The starting design is a helical minibinder of 94 residues that sits against the Thermococcus UPF0235 protein GQS_01780. Every structure and binding effect described here is computed, and none has been measured.

Target: MSAKFLKETKDGTLLLVYVQPKAKKNEIEGIDEWRGRLKVKIKAPPVEGKANKELVKFLSKLLGAEVELVRGETSREKDLLVRGLRVEEVKEKLEGTLLRT

Starting design: SRDERNMAILREIAVELTRKLPYDASDEETKEAARELVRRAKGKGISSRLIVDLLDEVYRNGDRDFAIALSKVSIEELPGRYRRRIERVLRLAQ

Binder helices 1 and 3 gather around the target's loop residue Trp34, using Arg11, Val15, Leu54, Glu57, Val58 and Asn61. The neighbouring target Arg35 takes a hydrogen bond from binder Thr18 and a salt bridge from binder Asp63. At a second patch, the binder's Tyr23 reaches from a loop to lie among target Val19, Pro21, Pro46, Ala51 and Arg76. Binder Arg19 and Asp65 form salt bridges with target Glu77 and Arg76, respectively.

## Mutant 1: A14M+V15R

A14M+V15R, in helix 1, ranks worse than the starting design. Binder Val15 rests against target Trp34 and Arg35, which Ala14 only grazes, and the mutant cannot be placed reliably. The longer side chains may crowd this spot, and an arginine could repel target Arg35.

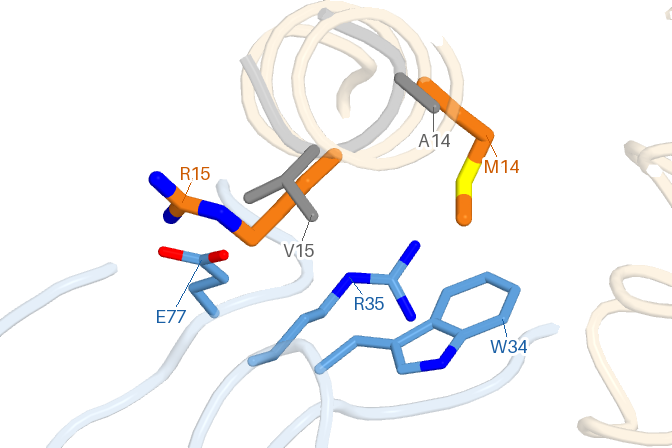
A14M+V15R, with old side chains in gray, new ones in orange, and target Trp34, Arg35 and Glu77 in blue. Dashes in these pictures mark polar contacts in a single prediction; only those that persist from model to model count as bonds in the text.

## Mutant 2: E57K+D63Q

E57K+D63Q underperforms in silico. Binder Lys57 still touches target Trp34, but loop residue 63 loses target Tyr18 and trades its salt bridge with target Arg35 for a hydrogen bond. The lost charge pairing is a plausible cause, though neither mutation is tested alone.

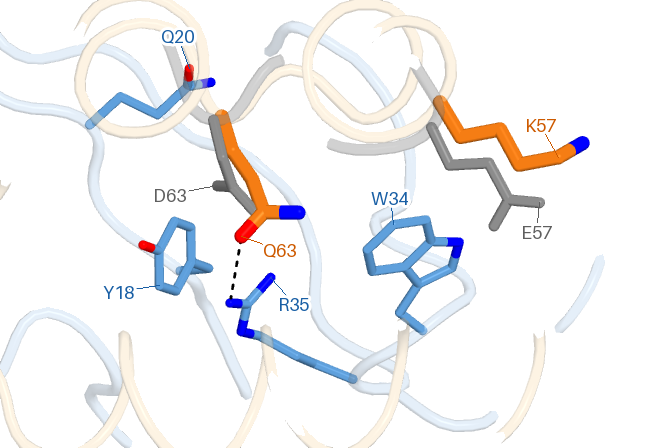
E57K+D63Q beside target Tyr18, Gln20, Trp34 and Arg35.

## Mutant 3: D56E+S71A

D56E+S71A is predicted to be tolerated, without gain, so the starting design stays. These positions, in helices 3 and 4, make no lasting target contact before or after. Binder Leu54 slips off target Trp34 at no apparent cost.

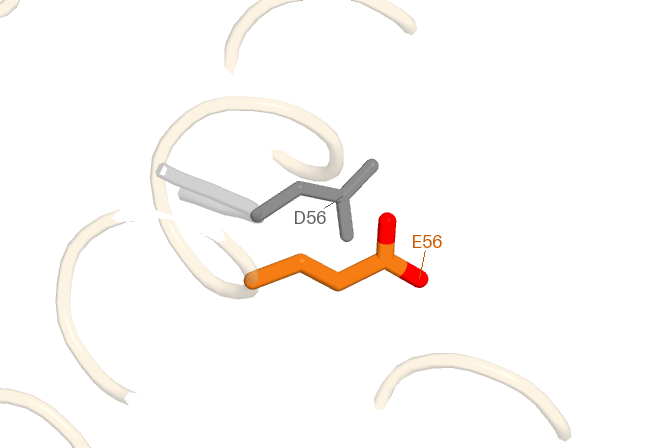
D56E, with no target residue near enough to draw.

## Mutant 4: V58Y

V58Y ranks about level with the starting design and is not kept. Tyrosine, like valine, leans on target Trp34 from helix 3. Hydrogen bonds rearrange, with the binder's Gly62 backbone switching from target Gln20 to Lys39 and binder Asn61 releasing target Asp32, so gains and losses may cancel.

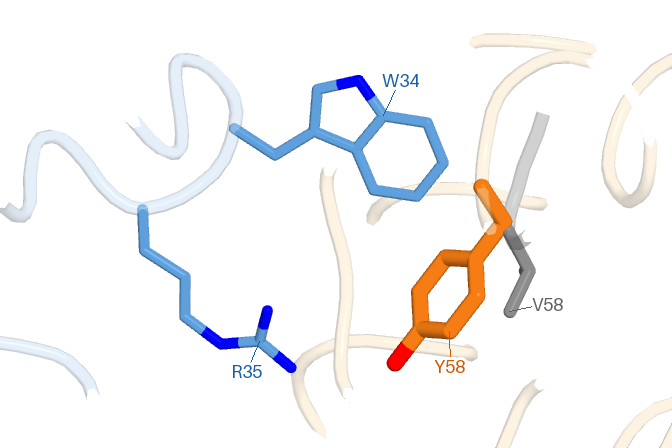
V58Y next to target Trp34 and Arg35.

## Mutant 5: V15W

V15W is predicted to be damaging. Valine fits against target Trp34 and Arg35, whereas tryptophan leaves the binder without a dependable placement. Together with mutant 1, this suggests that position 15 has little room for a large side chain.

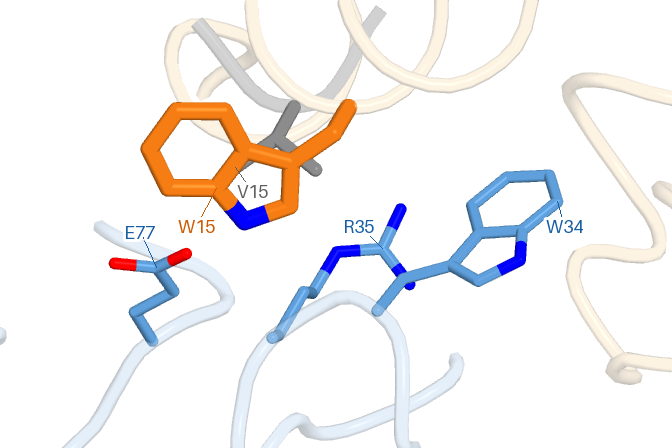
V15W with target Trp34, Arg35 and Glu77.

## Mutant 6: E57Q

E57Q outperforms the starting design in silico and becomes the running best. Glutamine keeps this helix 3 position against target Trp34, although binder Leu54 loosens its contact there. A neutral amide of similar size probably costs less than a carboxylate to shield from water beside the ring.

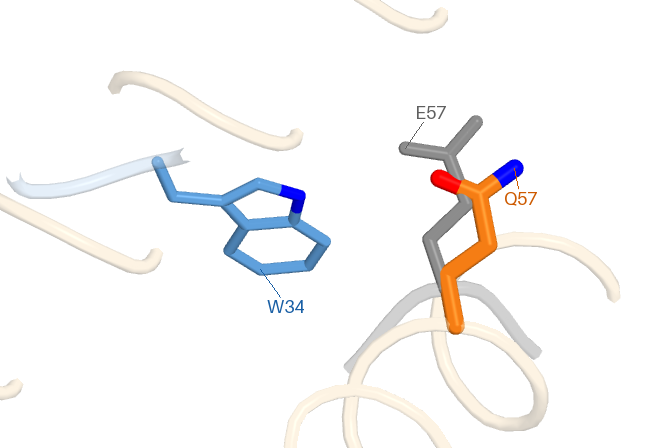
E57Q beside target Trp34.

## Mutant 7: K31L+L54F

Added to E57Q, K31L+L54F ranks better, and both mutations are carried forward. Where binder Leu54 only brushes target Trp34, phenylalanine settles against it. Position 31, in helix 2, stays clear of the target. Aromatic packing is the likelier explanation, but Leu31 could contribute through the binder's fold.

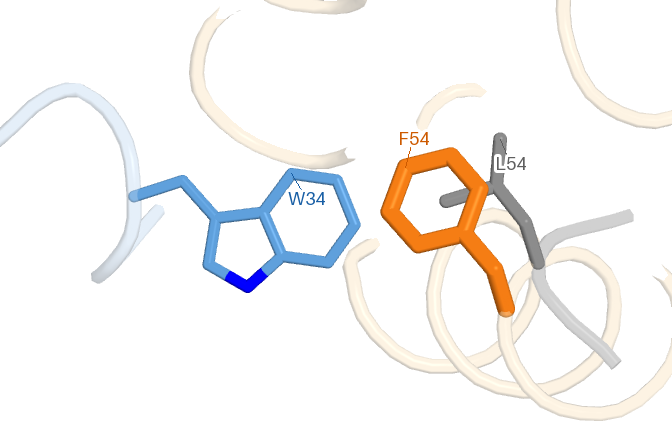
L54F alongside target Trp34.

## Mutant 8: A67V+S74A

A67V+S74A ranks far worse than the running best. Neither helix 4 position engages the target, yet binder Tyr23 loses target Arg76 and binder Asn61 loses its hydrogen bond to target Asp32. The effect looks indirect, perhaps through altered helix packing.

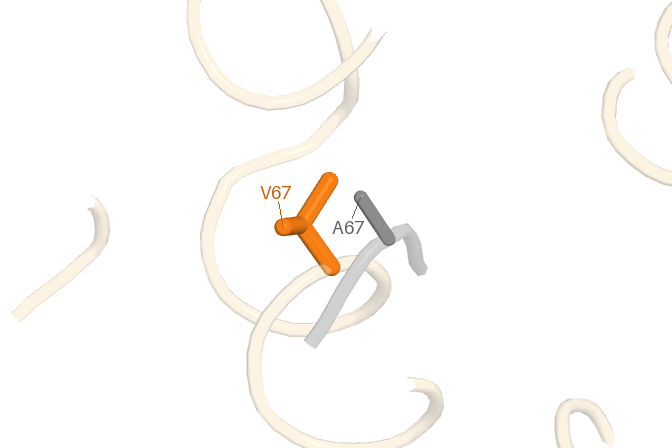
A67V, with no target residue within drawing range.

## Mutant 9: D24N

D24N leaves the ranking essentially unchanged and is set aside. In the binder loop, Asp24 touches target Pro46 and sits near the similarly charged target Glu48. Asparagine removes that repulsion and contacts both, while binder Tyr23 also reaches Glu48. Tidier contacts do not guarantee a better prediction.

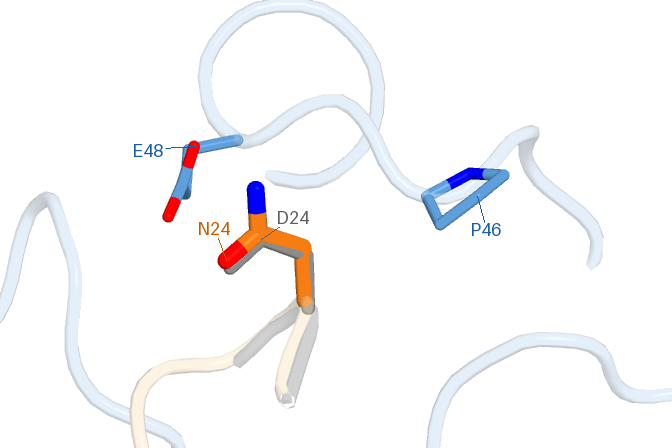
D24N near target Pro46 and Glu48.

## Mutant 10: I46V

I46V is predicted to be neutral, and the running best stands. This binder loop position lies off the interface with either side chain, so trimming a methyl group apparently matters little.

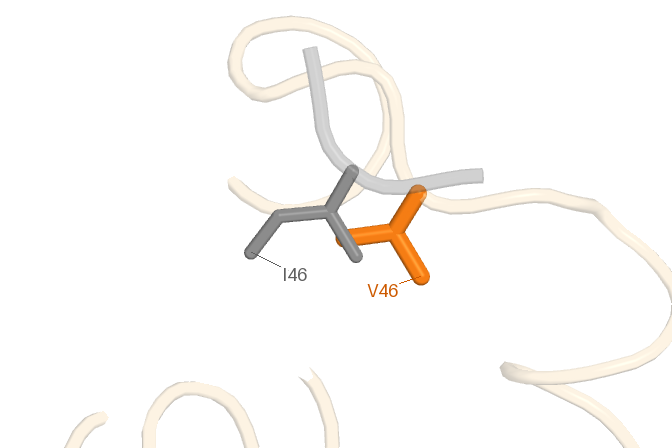
I46V, too far from the target for any of its residues to appear.

## Mutant 11: G62Y+D65Q

G62Y+D65Q underperforms severely in silico. Beforehand, the binder's Gly62 backbone hydrogen-bonds to target Gln20, and Asp65 in helix 4 pairs with target Arg76. Afterwards, no trustworthy placement emerges. The loop may need glycine's small size and backbone freedom, the salt bridge may matter, or both.

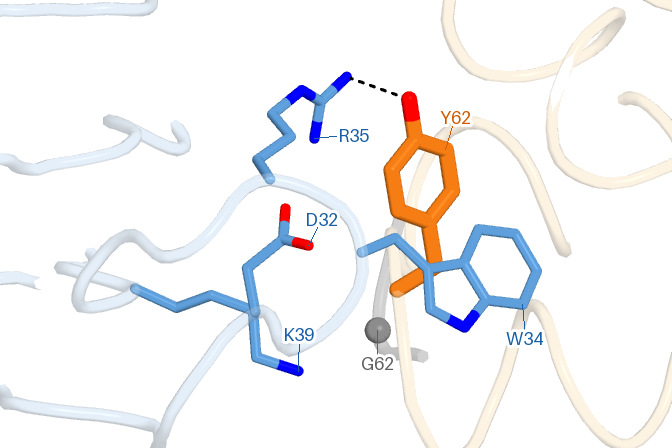
G62Y among target Asp32, Trp34, Arg35 and Lys39.

## Mutant 12: A14V

A14V is predicted to be advantageous and joins the running best. Alanine in helix 1 scarcely reaches target Arg35, while valine makes contact with target Trp34. A modest increase in hydrophobic bulk seems to fill space beside the ring. Mutant 1 could not reveal this position's preference, because it also changed Val15.

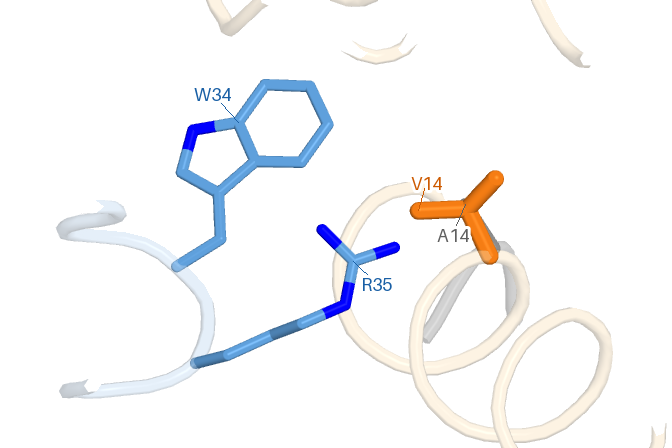
A14V beside target Trp34 and Arg35.

## Mutant 13: N61S

N61S, in helix 3, ranks far worse. Serine retains the contact with target Trp34 and the backbone hydrogen bond to target Lys39, but loses the hydrogen bond to target Asp32, presumably for lack of reach. Mutant 4 loses that bond harmlessly, so asparagine's fuller shape may matter too.

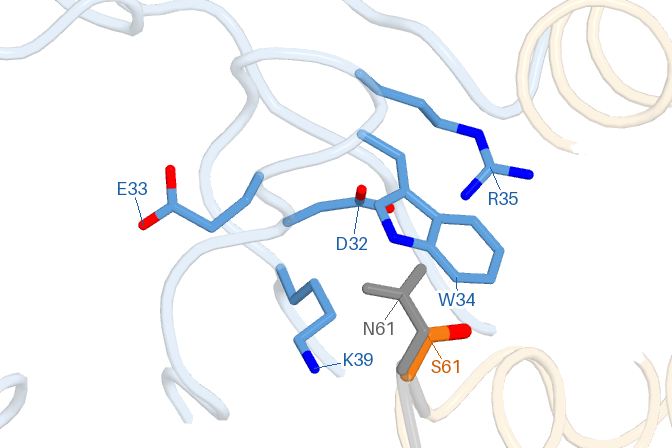
N61S with target Asp32, Glu33, Trp34, Arg35 and Lys39.

## Mutant 14: Y23N+D65E

Y23N+D65E is predicted to be highly damaging. Binder Asn23 keeps the backbone hydrogen bond with target Thr74 but gives up the ring's contacts with target Val19, Pro21, Ala51 and Arg76. Binder Glu65 holds the salt bridge to target Arg76 and also pairs with target Lys22, which makes the missing ring the main suspect.

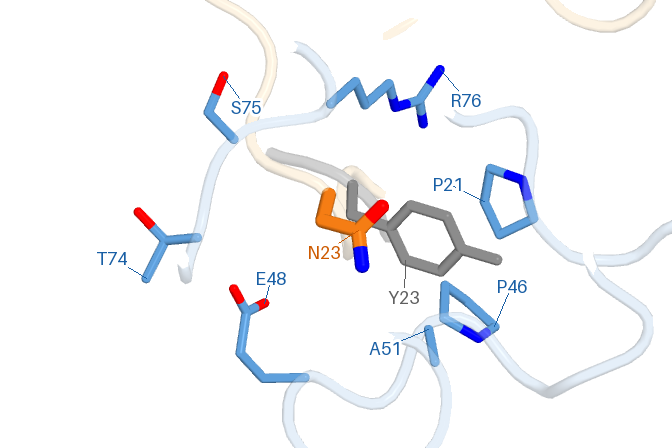
Y23N amid target Pro21, Pro46, Glu48, Ala51, Thr74, Ser75 and Arg76.

## Mutant 15: R81K+R84K

R81K+R84K performs on a par with the running best in silico and is not adopted. Both helix 5 positions keep their positive charge, and neither has a persistent partner on the target.

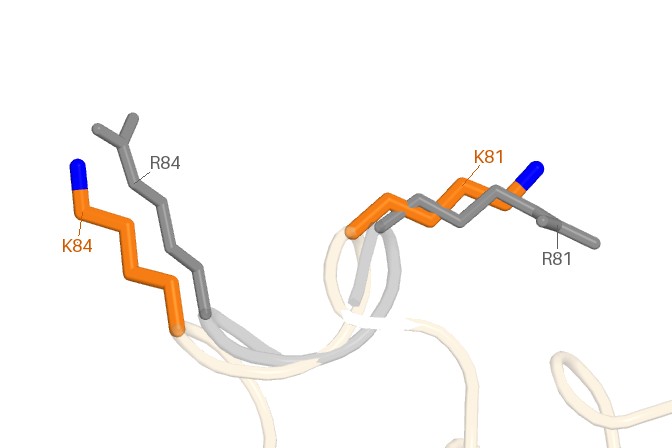
R81K+R84K, with no target residue close enough to show.

## Mutant 16: Y23F+G62M

With Y23F+G62M, the design ranks much worse. Binder Phe23 keeps much of the ring packing but loses target Val19 and the backbone bond with target Thr74. Binder Met62 touches target Trp34 instead of bonding to target Gln20, and binder Val15 loses Trp34. As in mutant 11, replacing glycine may distort the loop, though the lost tyrosine hydroxyl could also count.

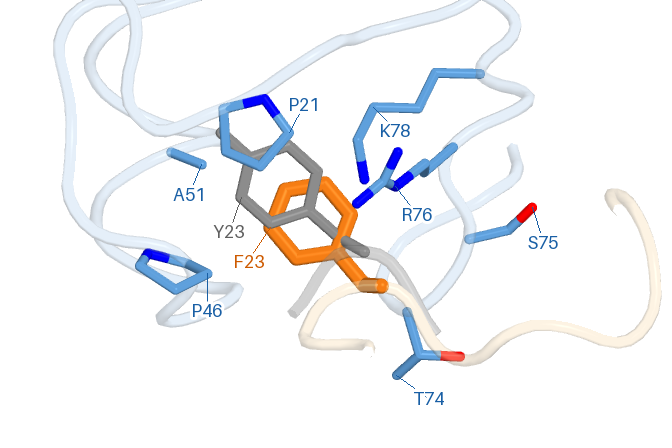
Y23F among target Pro21, Pro46, Ala51, Thr74, Ser75, Arg76 and Lys78.

## Mutant 17: N6G+D63M

N6G+D63M underperforms in silico by a wide margin. Binder Met63 rests on target Trp34 in place of the salt bridge to target Arg35, and binder Asp65 parts from target Arg76. This echoes mutant 2 and suggests that the acid matters. Position 6 is off the interface, but glycine there could destabilize helix 1.

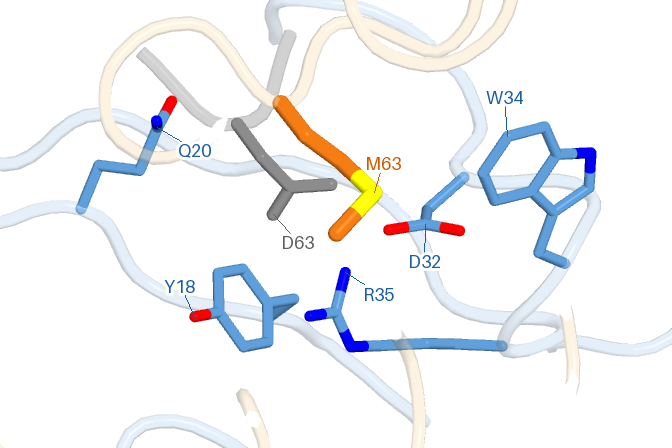
D63M near target Tyr18, Gln20, Asp32, Trp34 and Arg35.

## Mutant 18: D24N+T30V

D24N+T30V ranks better and becomes the running best. Binder Asn24 leaves target Pro46 and meets target Glu48 without charge repulsion, while Val30 in helix 2 comes just within reach of target Arg76. That arginine also gains packing from binder Leu21 and a hydrogen bond from the binder's Pro22 backbone, although binder Val14 loses target Trp34. Since D24N alone is neutral in an earlier background, the gain probably involves T30V, alone or in combination.

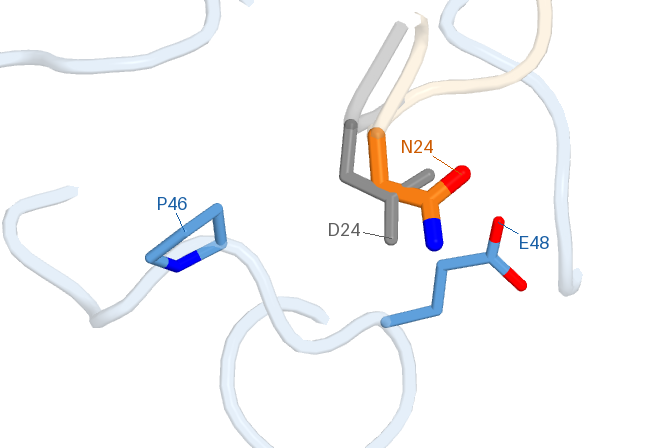
D24N beside target Pro46 and Glu48.

## The overall best

Mutant 18 is the overall best, carrying A14V+D24N+T30V+K31L+L54F+E57Q. It ranks far better than the starting design, and its interface is predicted with confidence.

Final design: SRDERNMAILREIVVELTRKLPYNASDEEVLEAARELVRRAKGKGISSRLIVDFLDQVYRNGDRDFAIALSKVSIEELPGRYRRRIERVLRLAQ

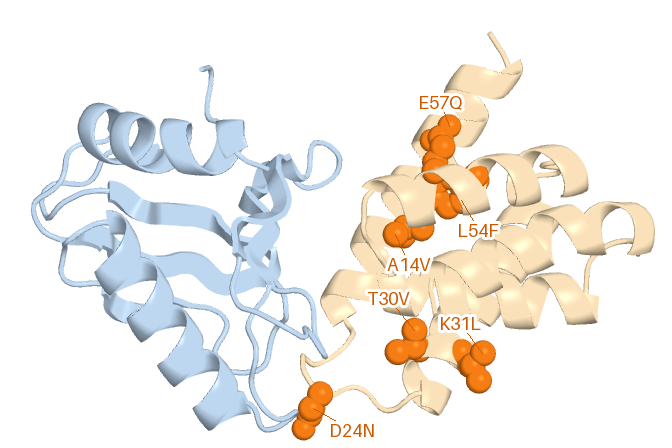
The final complex, with the target in pale blue, the binder in pale orange and side chains that differ from the start as orange spheres.

## What this target wants

The predictions favor surrounding target Trp34 with well-fitted, mostly uncharged side chains: valines at binder positions 14 and 15, phenylalanine at 54, glutamine at 57, valine or tyrosine at 58, and asparagine at 61. At the second patch, they favor binder Tyr23, with its ring among target Val19, Pro21 and Ala51 and its backbone bonded to target Thr74, accompanied by binder Asn24 and Val30. They also favor binder Gly62 and acids at 63 and 65 facing target Arg35 and Arg76, though the evidence for these, as for positions 23, 30 and 54, comes from paired mutations.

The predictions disfavor bulk at binder positions 15 and 62, shortening Asn61, removing the ring at 23 and neutralizing Asp63. Conservative changes away from the interface are mostly tolerated, but helix 4 calls for care even where it does not touch the target.